# Substitutions in a nanobody against TsaE

The target is TsaE, a tRNA threonylcarbamoyladenosine biosynthesis protein from Bacillota.

Target sequence: MIKIISNSEKETFDIGVQIGKTLKPNDIVACFGQLGSGKTVLTKGIASAFNINTVNSPTFTLLNEYKGSIDIYHFDAYRITQGDWFSCGFDEYLFNDGICIIEWAENIQDVLPDGAIKVTISECGTGDYNSRQIAIEGATL

Starting nanobody, numbered sequentially along the chain: QVQLQESGGGLVQAGGSLRLSCAASGSDVSRHIVTWYRQAPGKQREWVATMYPSGYTAYASSVEGRFTLSRDNAKNTVYLQMNSLKPEDTAVYYCNLKNRSGSYWGQGTQVTVSS

Computed backbone of the complex, before any changes:
């Protein structure tokens, strides 16, 4: 378990870059955290490590595919159930030589494969609205 | 190299049963997410059922209560028991194994349910 304090969107992005540098094909990053916590900013950082700079939130599309040095499959599970995960065919993207990044992974927690990297973005306990704790399980920076 | 052989398909009357087998070599089925898909002629491939290494299972709503997954680790085989078959279940059924090493597919087995 790694815990890092981020005091800005820039720092959250940079933590994402560090995570991205550790990733290999078939890695899965599961992101947890409340609305507005910085999950998409973190995802932008991760993707930039693969020369992908076109990341947008897939809130309405549910899945965005980005082509780069390694392909990234970017999911938003906010609106879906675990049943929807399968019926939409999203399970087929797992272990298919790309990287999967899943925002709102809470909603599919029971069907995450073993070995997924878990990233939790939470408020610091100090009342500083710009500060976040980023907890990383399953990766070493 | 992981290789899969599906078997157990065939022609059956509506209301009947079949048991499909997905036998693997080159790796243990217990270390994979095992998924059955099916594809009817002219249609998109459809998810049927999934078993995780933990034994957790999930089923499509169209088959829940009628189909059951099981695993025999000694035979390195996953089974799909299909009961109360309907003509709508007619399709080629494919087994897929996946884990961090990759995603592997069988050749498929035909299931035909006559009315």
């Amino acid at each position: 378990m790694i815990k890092i304090i981020s005091n800005s969107e820039k720092e959250t992005f940079d933590i994402g870059v560090q995570i991205g540098k550790t990733l290999k094909p078939n890695d899965i990053v599961a992101c947890f955290g409340q609305l507005g916590s910085g999950k998409t900013v973190l995802t932008k950082g991760i993707a930039s490590a693969f020369n992908i700079n076109t990341v947008n939130s897939p809130t309405f599309t549910l899945l965005n595919e980005y082509k780069g040095s390694i392909d990234i499959y970017h999911f938003d599970a906010y609106r879906i159930t675990q049943g929807d995960w399968f019926s939409c065919g999203f399970d087929e993207y797992l272990f298919n030589d790309g990287i999967c990044i899943i925002e709102w992974a809470e909603n599919i927690q029971d069907v995450l494969p073993d070995g997924a990297i878990k990233v939790t973005i939470s408020e610091c306990g100090t009342g500083d609205y710009n500060s976040r704790q980023i907890a990383i399980e399953g990766a070493t920076l | 190299q992981v290789q899969l052989q599906e078997s157990g398909g065939g022609l059956v009357q509506a209301g009947g049963s079949l048991r499909l087998s997905c036998a693997a070599s080159g790796s243990d089925v217990s270390r994979h997410i095992v998924t059955w898909y099916r594809q009817a002629p002219g249609k998109q491939r459809e998810w049927v059922a999934t078993m995780y290494p933990s034994g957790y299972t999930a089923y499509a709503s169209s088959v829940e209560g009628r189909f059951t997954l099981s695993r025999d680790n000694a035979k390195n085989t996953v089974y799909l028991q299909m009961n109360s078959l309907k003509p709508e279940d007619t399709a080629v059924y494919y087994c897929n194994l996946k884990n961090r090493s990759g995603s592997y597919w069988g050749q498929g087995t035909q299931v035909t349910v006559s009315s």

All structures and outcomes described here are model predictions rather than experimental results.

## P53→S + K98→A

The first candidate, P53→S + K98→A, is predicted to weaken binding sharply. The model cannot place it reliably on the target. In the starting design, nanobody K98 in CDR3 lies against target L94 and F95, while P53 in CDR2 has no lasting contact. Alanine shortens the hydrophobic reach at 98, and serine may loosen a loop that proline restrains, but we cannot separate the two effects. The starting design remains the incumbent.

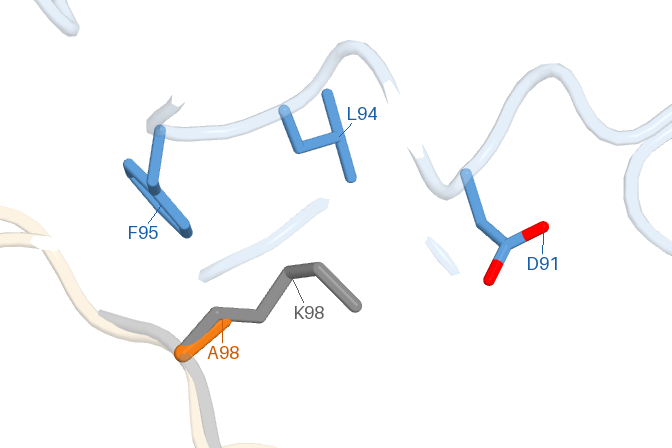
K98→A laid onto the earlier pose near target D91, L94 and F95, with the old side chain gray, the new one orange and target residues blue. The close-ups each come from a single predicted structure, whose polar contacts are dashed; some don't hold up in repeat predictions, and the text doesn't count them.

## K98→G + S103→R

With K98→G + S103→R, computed binding stays about the same. Glycine gives up the L94 contact and only grazes target F95. Elsewhere in CDR3, S103 hardly reaches F95, whereas arginine lies along target E92 and F95 and hydrogen-bonds to the backbone of D91 and L94. One substitution plausibly repays what the other costs. Neither is kept.

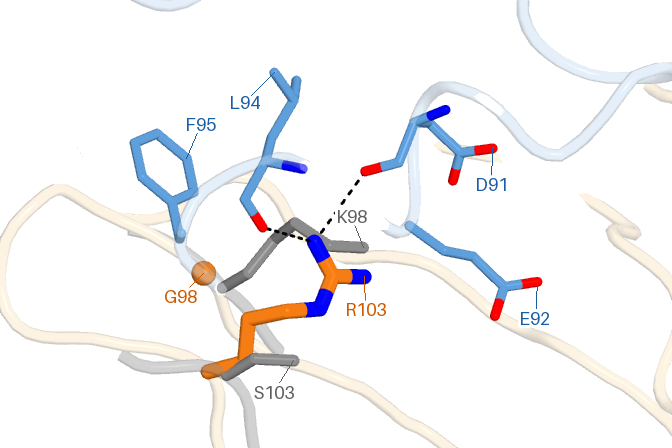
S103→R and K98→G beside target D91, E92, L94 and F95.

## T50→I + N99→F

T50→I + N99→F brings a large predicted loss. In the incumbent, CDR2 residue T50 rests on target F86, and CDR3 residue N99 skims F95. Larger hydrophobic side chains might seem natural partners for these rings, yet no dependable complex emerges. Crowding is possible, though there are no new contacts to confirm it. The incumbent stays.

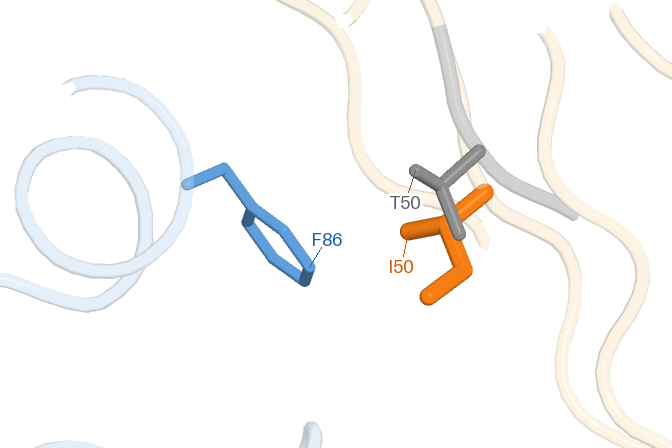
T50→I next to target F86.

## A58→Y + S103→R

The pair A58→Y + S103→R is predicted to strengthen binding. Alanine at 58, in CDR2, touches only target F86. Tyrosine keeps that contact, extends to V111 and hydrogen-bonds to the backbone of D110, although nanobody Y56 loses its own hold on V111. R103 now bonds to the target's E92 backbone and rests against F95 and N96.

Both side chains combine a broad packing surface with a polar tip, which suits a site where hydrophobic residues sit among accessible backbone groups. Either could account for the gain, and both enter the new incumbent.

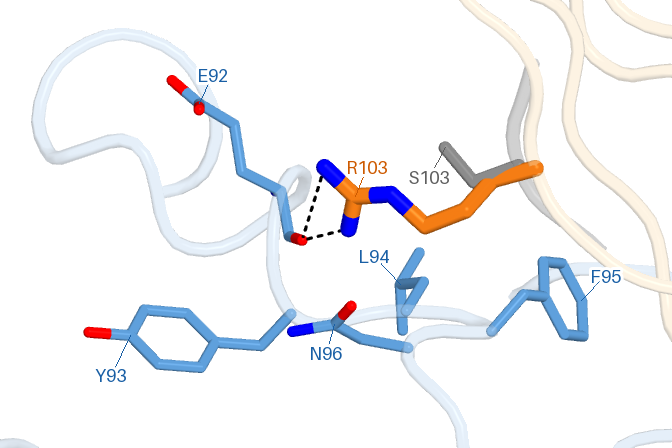
S103→R alongside target E92, Y93, L94, F95 and N96.

## Y52→V + N99→E + G102→D

Computed binding goes down steeply with Y52→V + N99→E + G102→D, and the nanobody's position becomes uncertain. The incumbent's Y52, in CDR2, contacts target F86 and V111 and hydrogen-bonds to the V111 backbone. Valine has neither the reach nor the hydroxyl for this. N99 and G102 in CDR3 are peripheral, both brushing F95 and the latter also N26, but making them acidic may be costly on a surface already carrying D27, D91 and E92. The candidate is dropped.

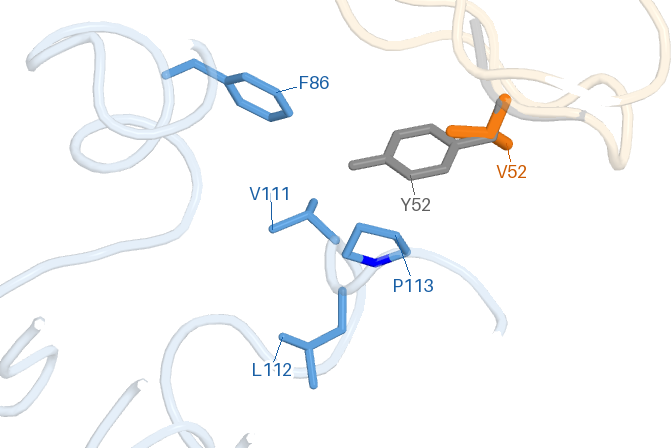
Y52→V laid onto the earlier pose, with target F86, V111, L112 and P113.

## Y52→R + K98→R + G102→H

Y52→R + K98→R + G102→H is predicted to destabilize the complex severely. No convincing binding mode remains, so positive charge alone is evidently not enough for this acidic surface. R52 puts a flexible, charged group where a ring met target F86 and V111. K98, which in this incumbent forms a salt bridge with target D91 besides touching L94 and F95, acquires a bulkier head. Histidine also adds bulk at the glycine near N26 and F95. Any of these could be responsible, and none is retained.

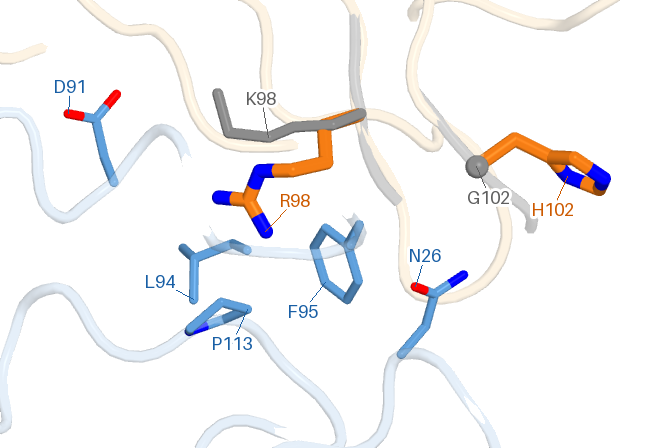
K98→R and G102→H laid onto the earlier pose, near target N26, D91, L94, F95 and P113.

## Y52→A + G102→T

For Y52→A + G102→T, the predicted effect is strongly negative. The model again finds no trustworthy placement. Alanine removes the ring and hydroxyl that engage target F86 and V111, which is a likely cause. However, every candidate so far that changes Y52 also replaces G102, whose flexibility may matter to CDR3 despite its faint contacts. The incumbent holds.

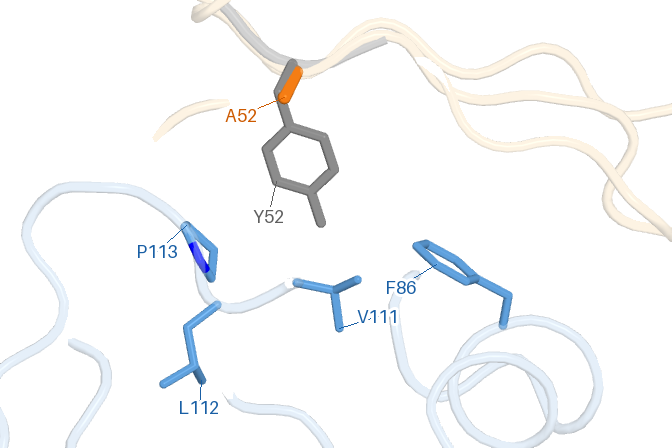
Y52→A laid onto the earlier pose beside target F86, V111, L112 and P113.

## I33→N + Y58→R

A large predicted loss follows I33→N + Y58→R, with no well-defined complex to inspect. In the incumbent, CDR1 residue I33 sits against target P113, a nonpolar contact that asparagine is poorly suited to make. Arginine at 58 could donate a hydrogen bond toward D110, but is probably a poor replacement for a ring against F86 and V111. Both substitutions are discarded.

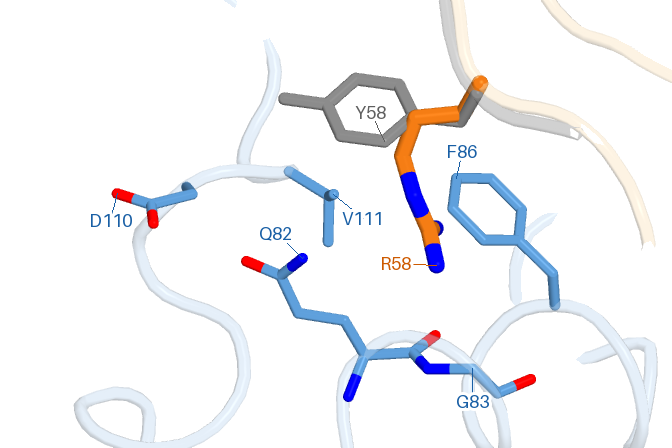
Y58→R laid onto the earlier pose among target Q82, G83, F86, D110 and V111.

## Y58→G + K98→W

Y58→G + K98→W sends computed binding far down. Glycine strips away the side chain that reaches target F86, V111 and the D110 backbone. Tryptophan cannot reproduce lysine's salt bridge to D91 and may be too large for the space beside L94 and F95. Since the model does not settle on a complex, these remain inferences, and the incumbent is unchanged.

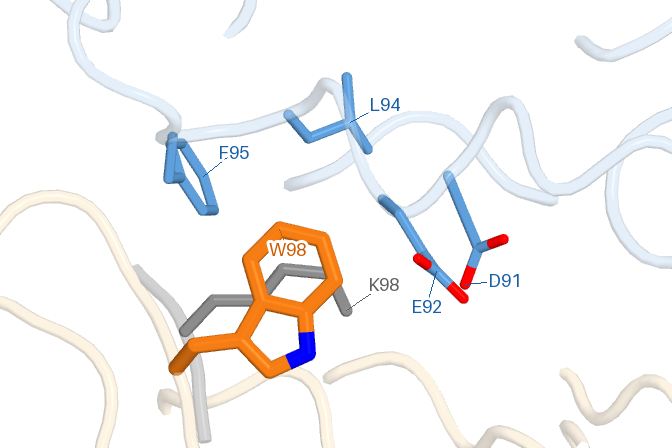
K98→W near target D91, E92, L94 and F95.

## H32→Y + Y56→K + K98→G

The triple substitution H32→Y + Y56→K + K98→G is predicted to stabilize the complex. Neither position 32 in CDR1 nor 56 in CDR2 makes a persistent target contact before or after. G98 surrenders the D91 salt bridge and the L94 contact, leaving a glancing touch on F95.

Meanwhile, nanobody R103 shifts. It releases N96 and the E92 backbone, lies against E92, and bonds to the backbone of D91 and L94. We saw the same arrangement in the earlier G98 candidate, so removing lysine may make room for arginine. That pairing was neutral then, however, and the other substitutions may contribute indirectly. All three pass into the new incumbent.

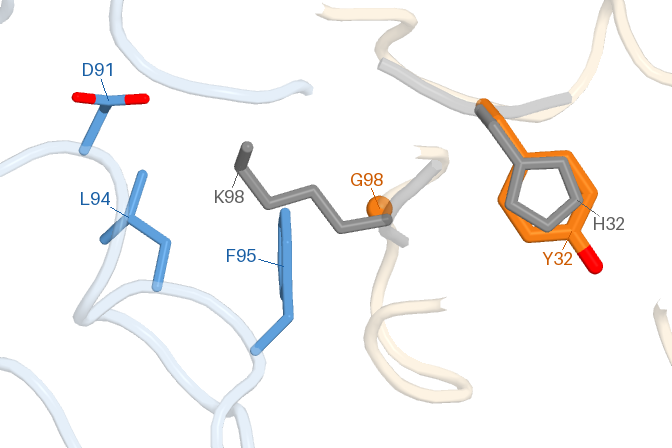
K98→G and H32→Y, shown with target D91, L94 and F95.

## I33→L + Y52→D

With I33→L + Y52→D, computed binding falls heavily. Leucine preserves the contact with target P113, but aspartate loses both the packing against V111 and the bond to its backbone. G102 is intact this time, which strengthens the case that Y52 itself matters, although leucine is not tested alone. The candidate is set aside.

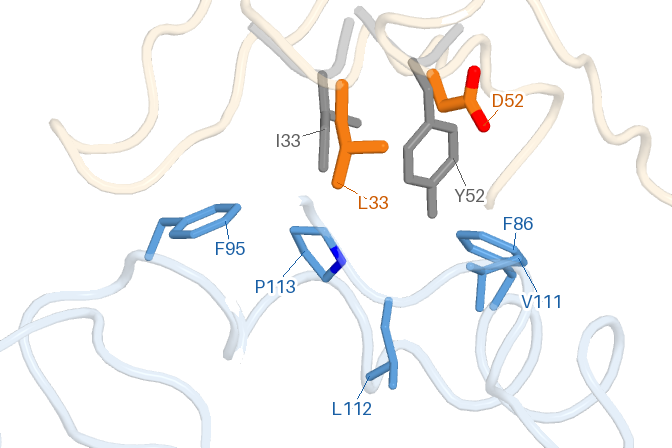
I33→L and Y52→D facing target F86, F95, V111, L112 and P113.

## T50→L + R100→L

T50→L + R100→L is predicted to weaken binding greatly. L50 still meets target F86. In CDR3, L100 keeps its backbone hydrogen bond to target N26 and gains contact with F95, as does nanobody I33. However, the salt bridge from R100 to target D27 disappears, and R103 no longer lies against E92. The added hydrophobic contact apparently cannot compensate, though extra bulk at 50 may share the blame. The incumbent stands.

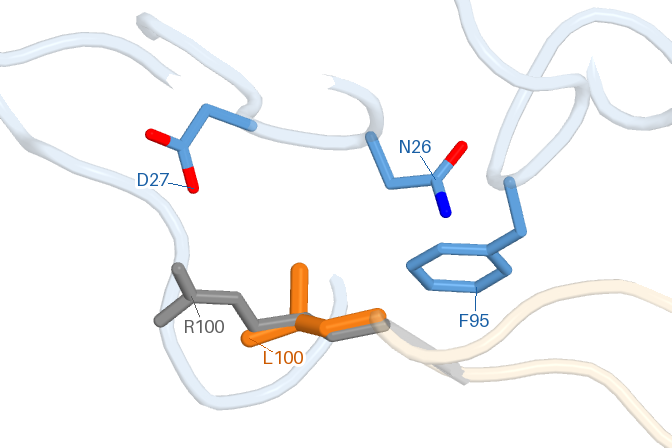
R100→L beside target N26, D27 and F95.

## Y58→I + R103→S

The predicted effect of Y58→I + R103→S is large and negative. Isoleucine touches target F86 but gives up V111 and the D110 backbone bond. Serine retains contact with F95 while losing E92 and the bonds to the D91 and L94 backbone. Nanobody K56 picks up the D110 backbone and I33 reaches F95, but these seem poor substitutes for two long, hydrogen-bonding side chains. Y58 and R103 stay.

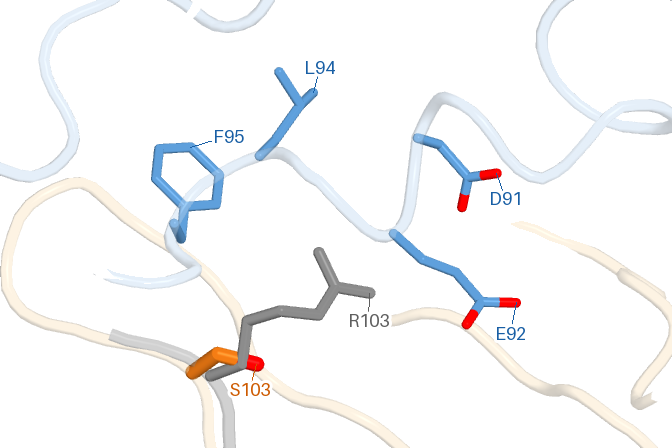
R103→S opposite target D91, E92, L94 and F95.

## Y58→F + S101→W

Computed binding goes down with Y58→F + S101→W. Phenylalanine contacts target F86 and V111 but lacks the hydroxyl to bond to the D110 backbone, which K56 again takes over. Nanobody I33 also reaches F95. In CDR3, W101 merely brushes target N26, as serine did, while neighboring R100 loses its salt bridge to D27. Either the missing hydroxyl or a disturbed CDR3 could explain the loss, and neither substitution is kept.

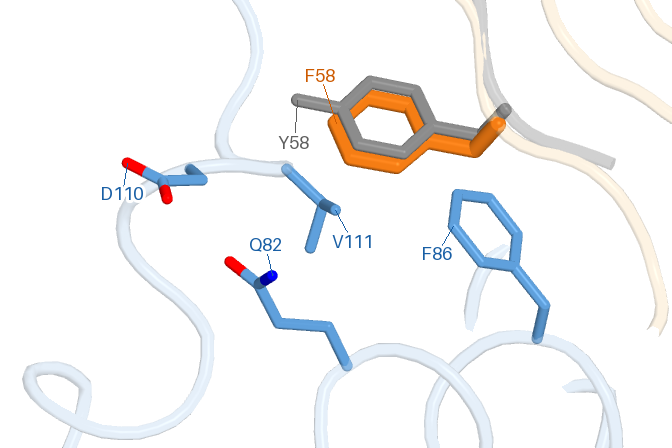
Y58→F with target Q82, F86, D110 and V111.

## K56→W + G98→A

K56→W + G98→A gives a predicted gain. Where lysine had no lasting partner, W56 rests its broad ring on target V111. Nanobody Y58 adds contact with Q82 and moves its hydrogen bond from the D110 backbone to that of G83. A98, like glycine, only skims F95, while R103 adds a bond to the E92 backbone.

The new aromatic contact is an attractive explanation, but alanine may also help by stiffening CDR3. Its acceptance here shows that the first candidate's loss was no general verdict on A98. Both substitutions are kept.

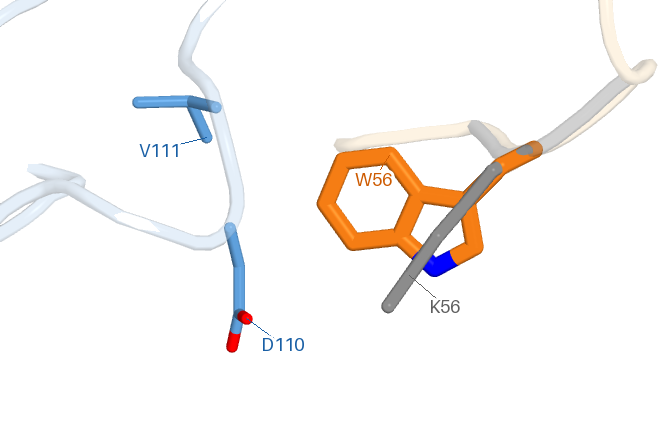
K56→W beside target D110 and V111.

## The resulting design

This last incumbent is the best design overall, with a confidently modelled interface and far stronger predicted binding than the start. Its net substitutions are H32→Y + Y56→W + A58→Y + K98→A + S103→R.

Final sequence: QVQLQESGGGLVQAGGSLRLSCAASGSDVSRYIVTWYRQAPGKQREWVATMYPSGWTYYASSVEGRFTLSRDNAKNTVYLQMNSLKPEDTAVYYCNLANRSGRYWGQGTQVTVSS

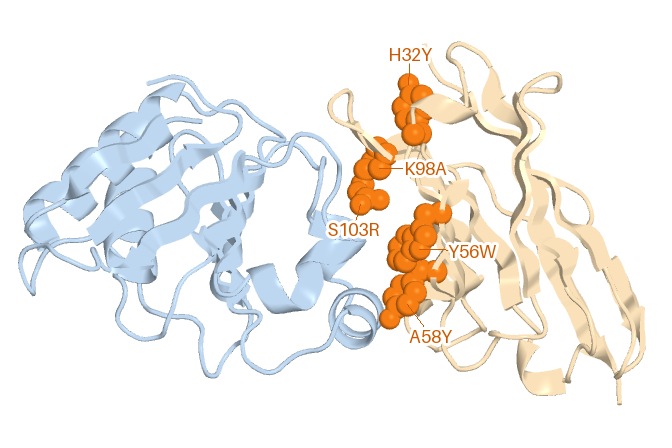
The whole final complex, with the target pale blue, the nanobody pale orange and side chains that differ from the start as orange spheres.

## What TsaE wants from a binder

The predictions favor aromatic side chains around target F86 and V111. Nanobody Y52, W56 and Y58 all meet V111, while Y58 and framework W47 cover F86. Tyrosine suits 52 and 58, probably because it can also bond to the backbone, at V111 and G83. Nearby, nonpolar I33 serves target P113.

For the acidic residues and the loop around F95, the predictions favor well-placed arginines. R100 pairs with target D27, and R103 bonds to the backbone of D91, E92 and L94, with both leaning on F95. A small residue at 98 appears to suit that arrangement. Framework Y37 bonds to target D91 and R45 pairs with E92, though neither is varied here.

The predictions argue against replacing Y52 or Y58, or removing R100 or R103. Larger residues at 50 or 98, polar asparagine at 33, and replacements of N99 or G102 also occur only in candidates with large predicted losses. Every substitution is tested alongside another, so these warnings apply most firmly to the combinations tried.